Mutating a minibinder against MraZ

The target is the bacterial transcriptional regulator MraZ.

Target sequence: MGGYLGSYLYQVDEKGRITLPAAFRRDSETQSFVLIQAQPDALTLYPDDTWEEVQERLRSLVRTAPRSRHRMLGLTANAVEVIPDKQGRILIPDRLRAAAGIRDEAQVVGAIDKIEIWDPESFSRLVDETGDDFGDRLAGIFA

Starting binder sequence: SDDDDEEEEEFLAYAEETMKKHLEDPEEIEEALAVARANPKALGFLLFNTVLYLESGNVEEFEAFMKSFIRAAAQ

Modelled complex:
């Protein structure tokens, strides 16, 4: 599959599940993700291959700076493996959902090699405030 | 504790050094460091994204993070 693209608005159900868009699901074998808060206002789903790359970089830092091991463990302590169910839904643990400010709706956003999950109003404000910069980012991508 | 404070300064120095290698705007770097000094959770976000994106030269992903990071602190 190429990259995760597009933006989808879903309800968060009473169990804390949201739909993963069909465009973000592989056609074959069950795909797993790692869900982590990597920024203040969003959660990130890393597919396995991207997450393995993340782990390699974290391992390299710990190996060369052993005193940083303590802080590195704190960075990954809240990461959870999530697997979409047969209906394409993922469970967001309540602690992570609350930490990212996600309540009864979630904006599920393709970010090419990963997926981001946002509170819809927070996402809308970010897009509005960075609208002028969006053209510059696209130019950088295509340069 | 004393060990935590020393590690925090080590992390800040690492992030600063790495940002200076890859980013051109010193005000953006200074603002990011100020946010991280004020909030241990923010320091964690900054460090994670520095390791993941900036170390590999993926400046554009790091800048996308920075906009969200700085914006959240302004609230």
């Amino acid at each position: 599959m190429g990259g995760y693209l597009g933006s989808y608005l879903y309800q968060v159900d009473e169990k804390g599940r949201i739909t993963l868009p069909a465009a973000f699901r592989r056609d074959s074998e069950t795909q797993s993700f790692v869900l982590i808060q990597a920024q203040p206002d969003a959660l990130t789903l890393y597919p396995d291959d991207t997450w393995e790359e993340v782990q390699e970089r974290l391992r390299s830092l710990v190996r060369t700076a052993p005193r940083s091991r303590h802080r590195m463990l704190g960075l990954t302590a809240n990461a959870v493996e999530v697997i979409p169910d047969k209906q394409g839904r993922i469970l967001i643990p309540d602690r992570l959902r609350a930490a990212a400010g996600i309540r009864d709706e979630a904006q599920v956003v393709g970010a090419i090699d990963k997926i981001e999950i946002w509170d819809p109003e927070s996402f809308s404000r970010l897009v509005d405030e960075t609208g002028d910069d969006f053209g510059d980012r696209l130019a950088g991508i295509f340069a | 504790s004393d060990d935590d404070d020393e590690e925090e300064e080590e992390f800040l120095a690492y992030a600063e050094e790495t940002m200076k290698k890859h980013l051109e705007d010193p005000e953006e770097i200074e603002e990011a460091l100020a946010v991280a000094r004020a909030n241990p959770k923010a320091l964690g976000f900054l460090l994670f994204n520095t390791v993941l994106y900036l170390e590999s030269g993926n400046v554009e992903e790091f800048e996308a993070f920075m906009k969200s990071f700085i914006r959240a602190a302004a609230q």

Every structure and binding outcome here comes from a model, and none has been measured.

Round 1. Q: Should the binder mutation Glu60Leu be considered a gain in binding over the parent, meaning the best design so far? A: No, it is predicted to be about neutral, and the starting design stays. On helix 4, glutamate only grazes target Ile141, while leucine rests against target Phe134 and Arg137. That added contact brings no evident advantage.

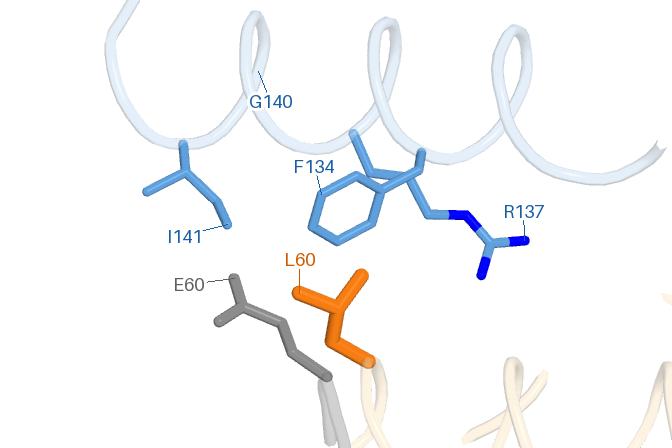
Glu60Leu near target Phe134, Arg137 and Ile141, with the old side chain gray, the new one orange and target residues blue. Each close-up shows one of several predicted models, with close polar atoms joined by dashes; a bond that most other predictions lack is treated as absent in the text.

Round 2. Q: How do Ala64Arg and Arg71Leu together affect the binder? A: The pair is predicted to outperform the parent, and both are carried forward. On helix 4, Ala64 hardly reaches target Arg137, whereas Arg64 forms a salt bridge with target Glu116, though near the like charge of target Lys114. Binder Arg71 has salt bridges to target Asp41 and Glu129 and a hydrogen bond to the target's Ser122 backbone, but sits close to target Arg125. Leucine trades these for nonpolar contact with target Arg125, Leu126 and Glu129. The new bridge or relief of repulsion could help, but neither mutation can be credited alone.

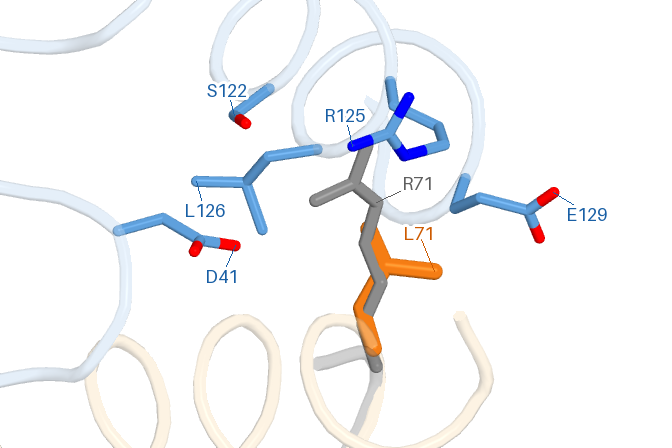
Arg71Leu beside target Asp41, Ser122, Arg125, Leu126 and Glu129.

Round 3. Q: How does Phe45Gln compare with the parent in affinity? A: Its predicted affinity falls short, so Phe45 stays. This helix 3 ring lies along the target loop from Gln37 to Pro40 and reaches target Leu75. Glutamine keeps most of the loop but loses target Gln37 and Leu75, suggesting that a flexible polar chain covers this surface less well.

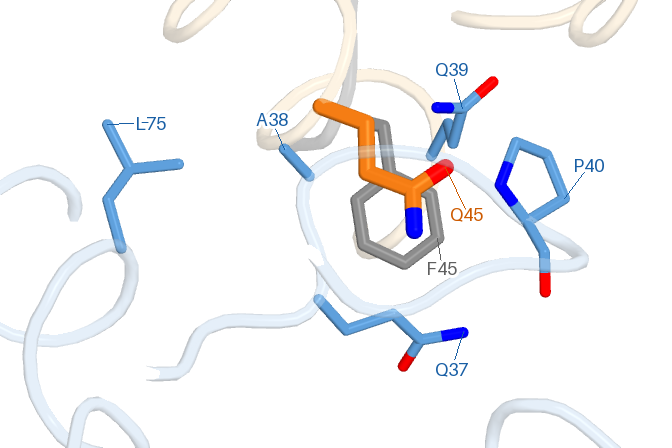
Phe45Gln with the target's Gln37 to Pro40 loop and Leu75.

Round 4. Q: How would Leu52Val change the interaction with the target? A: It is predicted to strengthen it, and Val52 joins the parent. Both residues, on helix 3, touch target Val54 and hydrogen-bond through their backbone to target Arg57. Valine adds target Leu58, while binder Phe48 now meets target Tyr46 and binder Ser56 meets target Arg57. The shorter side chain may let the helix settle more snugly.

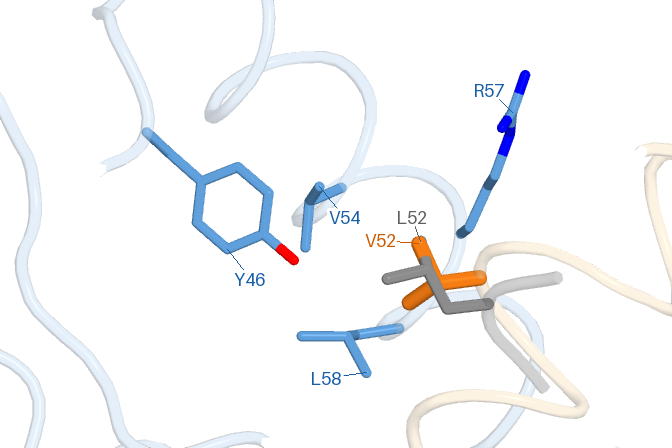
Leu52Val among target Tyr46, Val54, Arg57 and Leu58.

Round 5. Q: Should Phe48Met be considered a gain-of-binding variant? A: No, it is predicted to lose binding and is set aside. Phe48, on helix 3, occupies a largely hydrophobic pocket formed by target Ala38, Tyr46, Val54, Leu58 and Leu75. Methionine touches only target Ile36 and Ala38. Being nonpolar is apparently not enough without the ring's breadth.

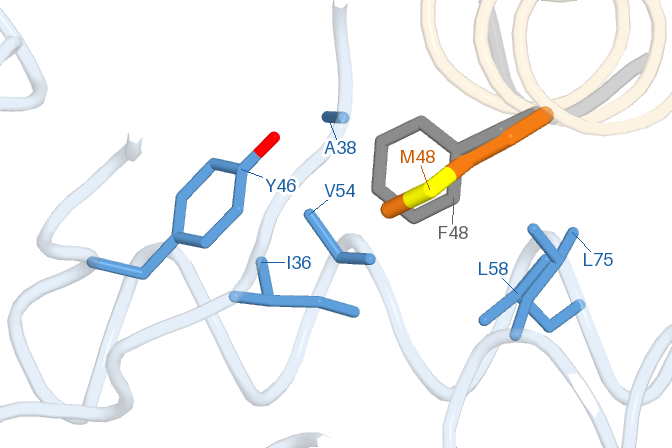
Phe48Met with target Ile36, Ala38, Tyr46, Val54, Leu58 and Leu75.

Round 6. Q: How does the binder fare with Phe48Val and Leu71Tyr? A: It is predicted to underperform the parent by a wide margin, and neither is kept. Of the pocket residues, Val48 reaches only target Leu75, and binder Tyr53 loses its hydrogen bond to target Tyr46. Tyr71 gains a hydrogen bond to target Arg125 but gives up target Leu126. An underfilled pocket is a plausible cause, though this round cannot separate the mutations.

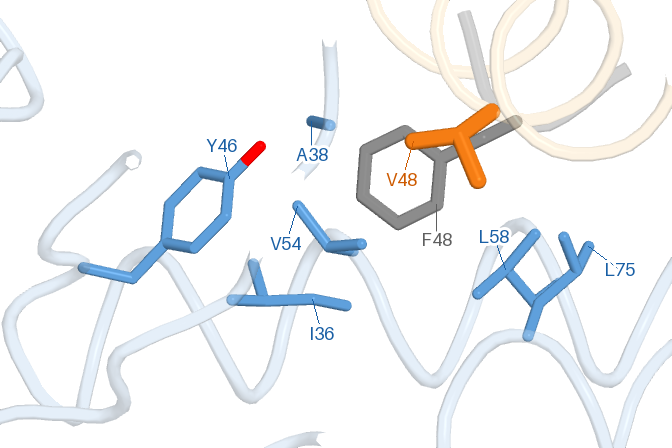
Phe48Val amid target Ala38, Tyr46, Val54, Leu58 and Leu75.

Round 7. Q: How does the variant carrying Phe48Trp and Glu61Ser compare with the parent in affinity? A: It falls short in the prediction, so both are dropped. Tryptophan keeps the pocket contacts, adds target Ile36, Trp51 and Thr76, and hydrogen-bonds to target Tyr46. On helix 4, Ser61 replaces a salt bridge to target Lys114 with a hydrogen bond, and binder Tyr53 loses its own bond to that lysine. Crowding in the pocket, the missing bridge or both could be responsible.

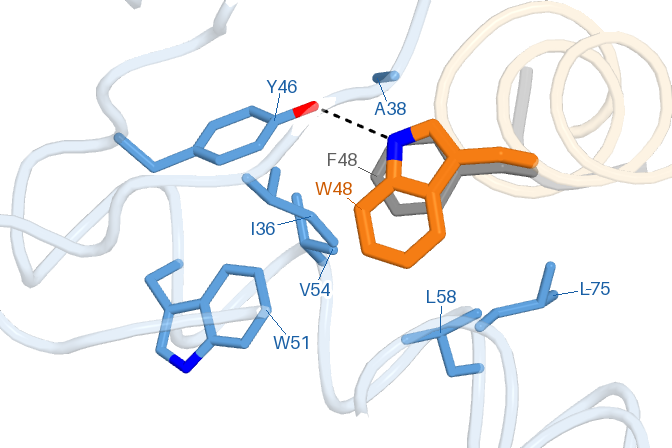
Phe48Trp with target Ile36, Tyr46, Trp51, Val54, Leu58 and Leu75.

Round 8. Q: How would Ala72Ser change the interaction? A: The prediction is that it would hardly change, and Ala72 remains. Near the end of helix 4, either small side chain leans on target Pro40, and serine's hydroxyl finds no hydrogen-bond partner on the target.

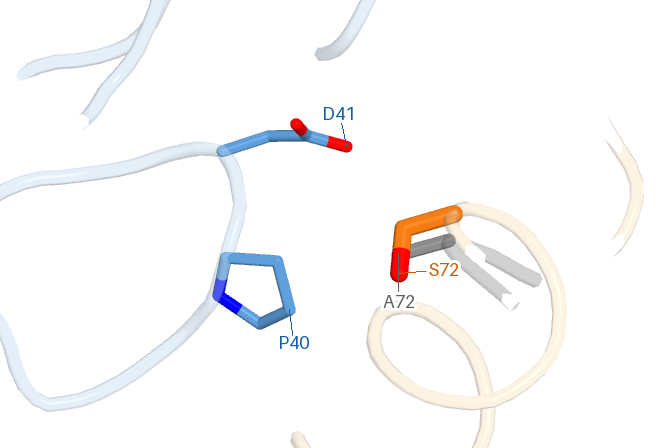
Ala72Ser next to target Pro40 and Asp41.

Round 9. Q: Does Phe45Ser count as a gain-of-binding variant? A: No, it shows a large predicted loss of binding and is discarded. Where phenylalanine covers target Gln37 through Pro40, serine merely brushes target Ala38, Gln39 and Pro40. Binder Ala72 also loses its hold on that proline. Serine is probably too small to cover the loop.

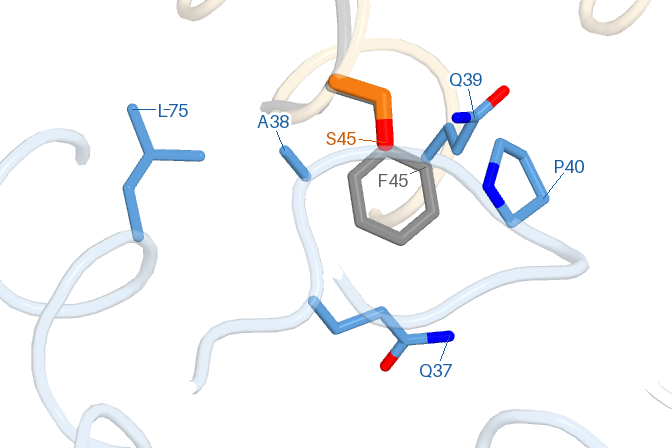
Phe45Ser beside target Gln37, Ala38, Gln39, Pro40 and Leu75.

Round 10. Q: How does Phe48Ile affect the binder relative to the parent? A: It is predicted to underperform badly, so Phe48 stays. Like valine, isoleucine retains only target Leu75. Binder Val52, Tyr53 and Ser56 also lose their respective contacts with target Leu58, Tyr46 and Arg57. Here the mutation stands alone, which supports the idea that a short, branched chain cannot span this pocket.

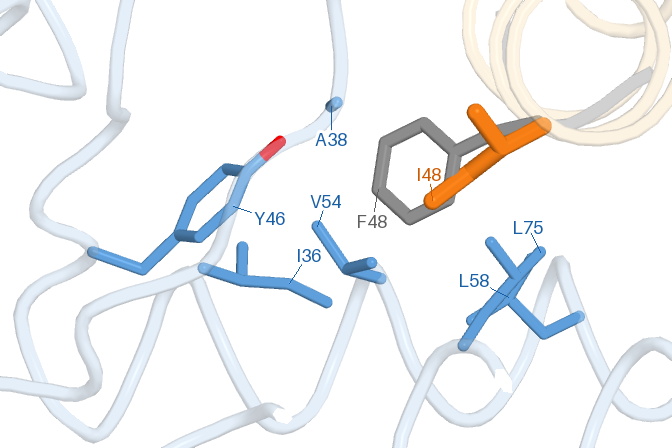
Phe48Ile among target Ala38, Tyr46, Val54, Leu58 and Leu75.

Round 11. Q: Where does Ser56Ala stand against the parent in affinity? A: Its computed affinity is a close match, and Ser56 is retained. Both side chains sit against target Arg57 from helix 3, so the hydroxyl appears to contribute little.

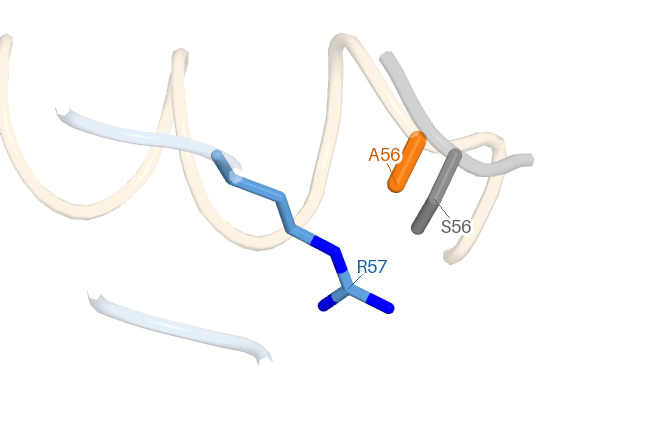
Ser56Ala alongside target Arg57.

Round 12. Q: How would Val52Met and Leu71Tyr together change the interaction? A: They are predicted to weaken it greatly, and neither goes forward. Met52 keeps target Val54 and the backbone hydrogen bond, but lies against target Arg57 in place of Leu58. Tyr71 again exchanges target Leu126 for a hydrogen bond to target Arg125. Binder Tyr53 and Ser68 lose hydrogen bonds to target Tyr46 and Gln39, respectively. Either larger side chain might unseat the binder, and their effects cannot be told apart.

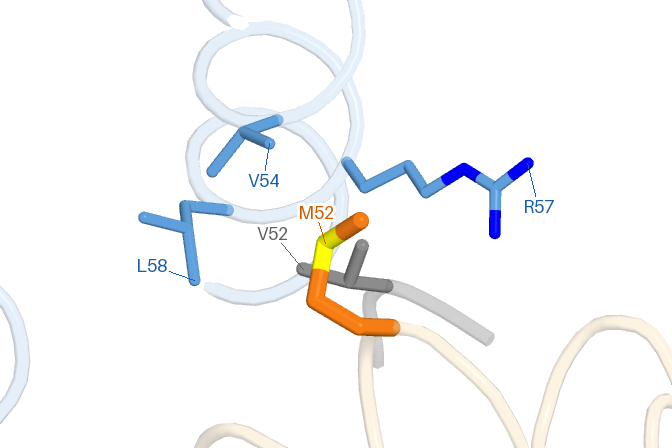
Val52Met with target Val54, Arg57 and Leu58.

Round 13. Q: Should Glu7Tyr be considered a gain-of-binding variant? A: No, predicted binding is about neutral, and Glu7 stays. On helix 1, both residues lie against target Arg67. Elsewhere, binder Lys41 gains a hydrogen bond to target Gln37 and binder Leu47 meets target Met72, without evident benefit.

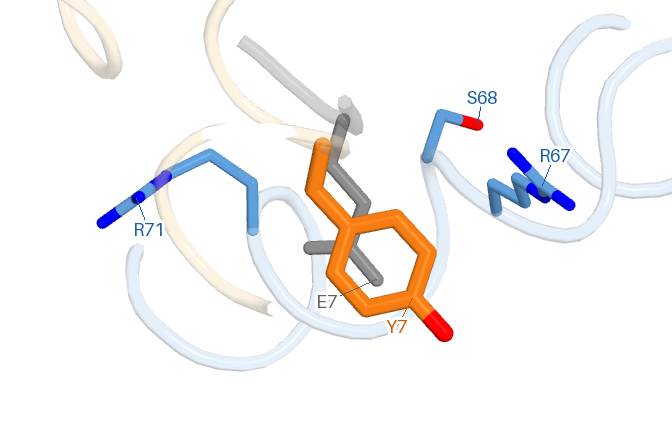
Glu7Tyr near target Arg67, Ser68 and Arg71.

Round 14. Q: What does Val52Trp do to the binder compared with the parent? A: It is predicted to underperform severely and is dropped. Tryptophan spreads across target Tyr46, Thr50, Glu53, Val54 and Arg57, but lacks valine's contact with target Leu58. Binder Tyr53 loses its hydrogen bond to target Tyr46, and binder Ser56 parts from target Arg57. The bulky ring may touch more of the target while wedging its own neighbours away.

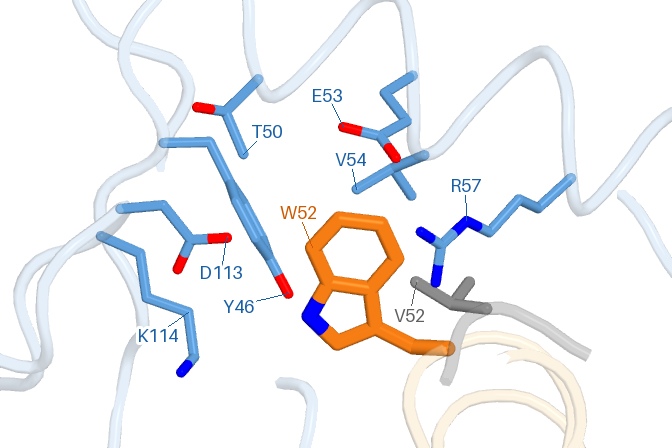
Val52Trp amid target Tyr46, Thr50, Glu53, Val54 and Arg57.

Round 15. Q: How does Phe48Tyr compare with the parent in affinity? A: It is predicted to match it closely, so Phe48 remains. Tyrosine preserves the contacts with target Ala38, Val54, Leu58 and Leu75, and hydrogen-bonds to target Tyr46. The similar ring seems to suit the pocket, and the new bond may only repay the cost of burying a hydroxyl.

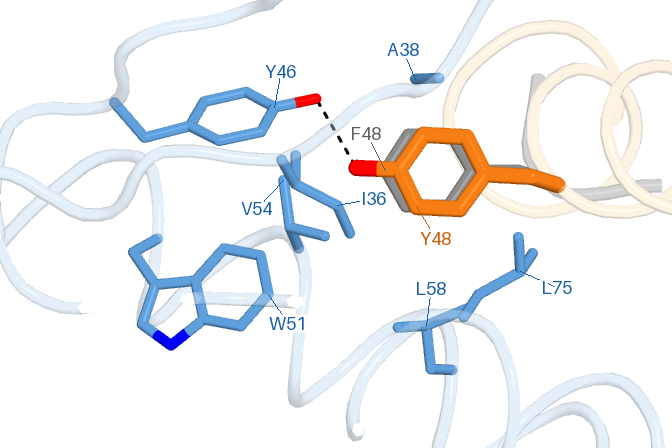
Phe48Tyr with target Ala38, Tyr46, Val54, Leu58 and Leu75.

Round 16. Q: How would Leu71Met change the interaction? A: It is expected to leave it much the same, and Leu71 stays. Methionine rests on target Arg125 and Leu126 just as leucine does, suggesting that either medium-sized nonpolar chain serves here.

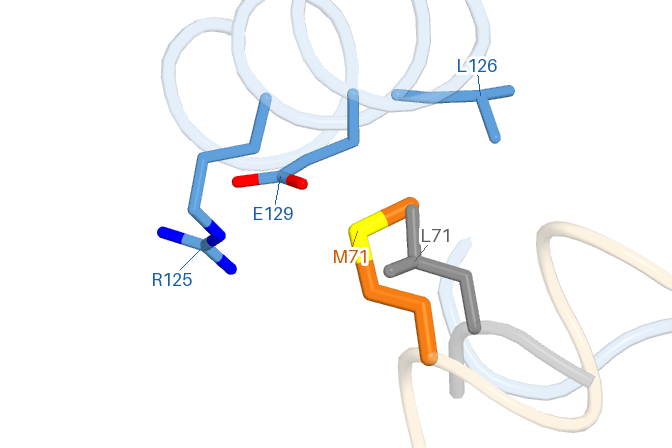
Leu71Met beside target Arg125, Leu126 and Glu129.

Round 17. Q: Do Phe45Gln and Leu71Glu make a gain-of-binding variant? A: No, the predicted loss is large, and both are set aside. Gln45 again loses target Gln37. Glu71 gives up target Arg125 and Leu126 and brings a negative charge near target Glu129. Phe45Gln alone costs less in round 3, so glutamate probably adds to the damage, although the parents differ.

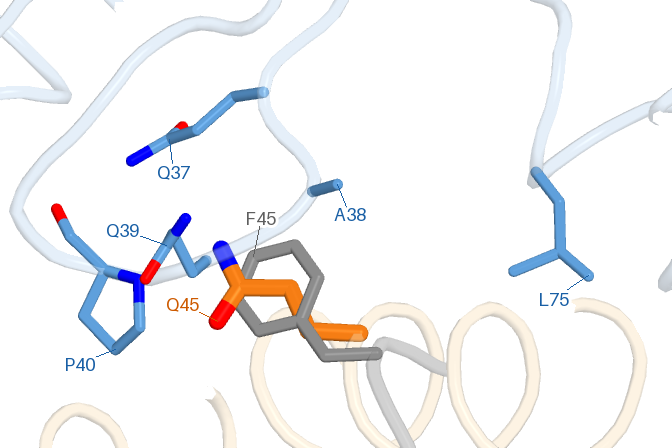
Phe45Gln near target Gln37, Ala38, Gln39, Pro40 and Leu75.

Round 18. Q: How does Phe11Ser affect the binder? A: It is predicted to outperform the parent and is carried forward. On helix 1, phenylalanine presses against target Ser68 and Arg71, whereas serine hydrogen-bonds to target Ser68. Binder Glu7 gains a salt bridge with target Arg71, and binder Glu10 reaches target Ala65. Removing the ring may make room for these neighbours to engage.

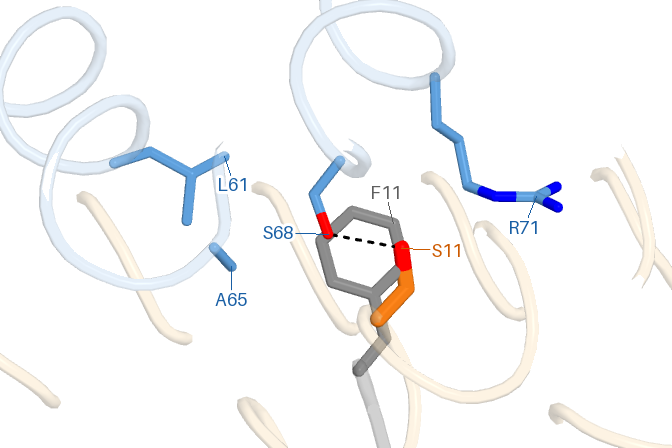
Phe11Ser with target Leu61, Ala65, Ser68 and Arg71.

Round 19. Q: How does the affinity of Gly44Asp compare with the parent's? A: The two are closely matched in the prediction, and Gly44 stays. On helix 3, glycine scarcely meets target Arg71, Met72 and Leu75. Aspartate forms a salt bridge with that arginine, but binder Phe45 loses contact with target Leu75, so gain and loss may cancel.

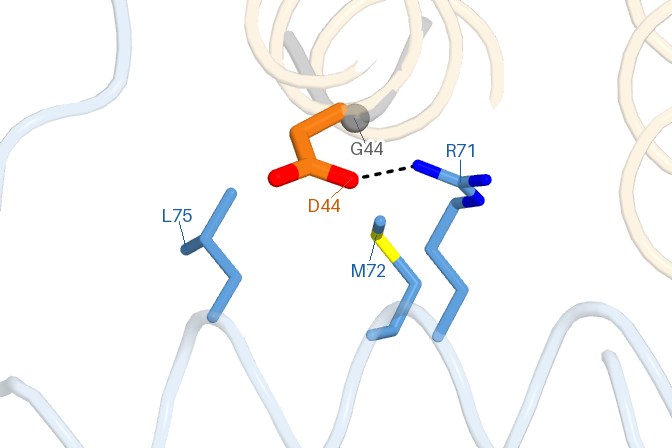
Gly44Asp next to target Arg71, Met72 and Leu75.

The best design overall comes from round 18 and carries Phe11Ser, Leu52Val, Ala64Arg and Arg71Leu. It is predicted to bind far better than the start, and its interface is modelled with confidence.

Final binder sequence: SDDDDEEEEESLAYAEETMKKHLEDPEEIEEALAVARANPKALGFLLFNTVVYLESGNVEEFERFMKSFILAAAQ

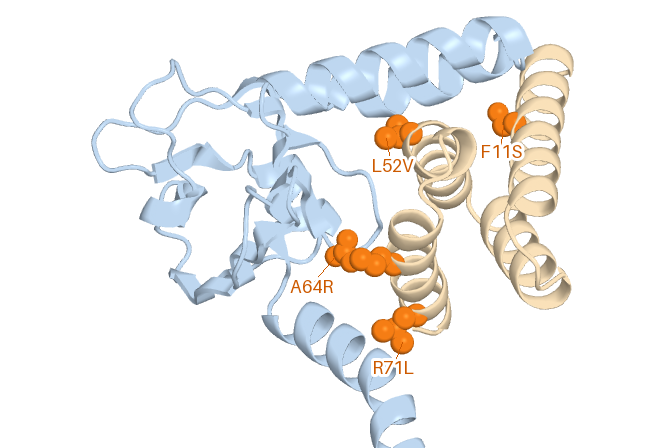
The whole final complex, with the target pale blue, the binder pale orange and side chains that differ from the start as orange spheres.

What does MraZ want from a binder? The predictions favor a hydrophobic core on helix 3. Binder position 45 does best with phenylalanine across the target's Gln37 to Pro40 loop. Position 48 needs phenylalanine or tyrosine in the pocket around target Tyr46, Val54 and Leu58, and position 52 does best with a compact valine beside it.

Around that core, the predictions favor serine at binder position 11, facing target Ser68, and leucine or methionine at binder position 71, against target Arg125 and Leu126. The best design also pairs binder Glu61 with target Lys114 and binder Arg64 with target Glu116, though neither salt bridge is tested alone.

They argue against small or polar replacements at binder position 45, nonaromatic chains at 48 and bulk at 52. Tryptophan at 48 and tyrosine or glutamate at 71 are suspect, but appear only in paired mutations. Added contact alone does not ensure better predicted binding, especially when neighbouring residues lose theirs.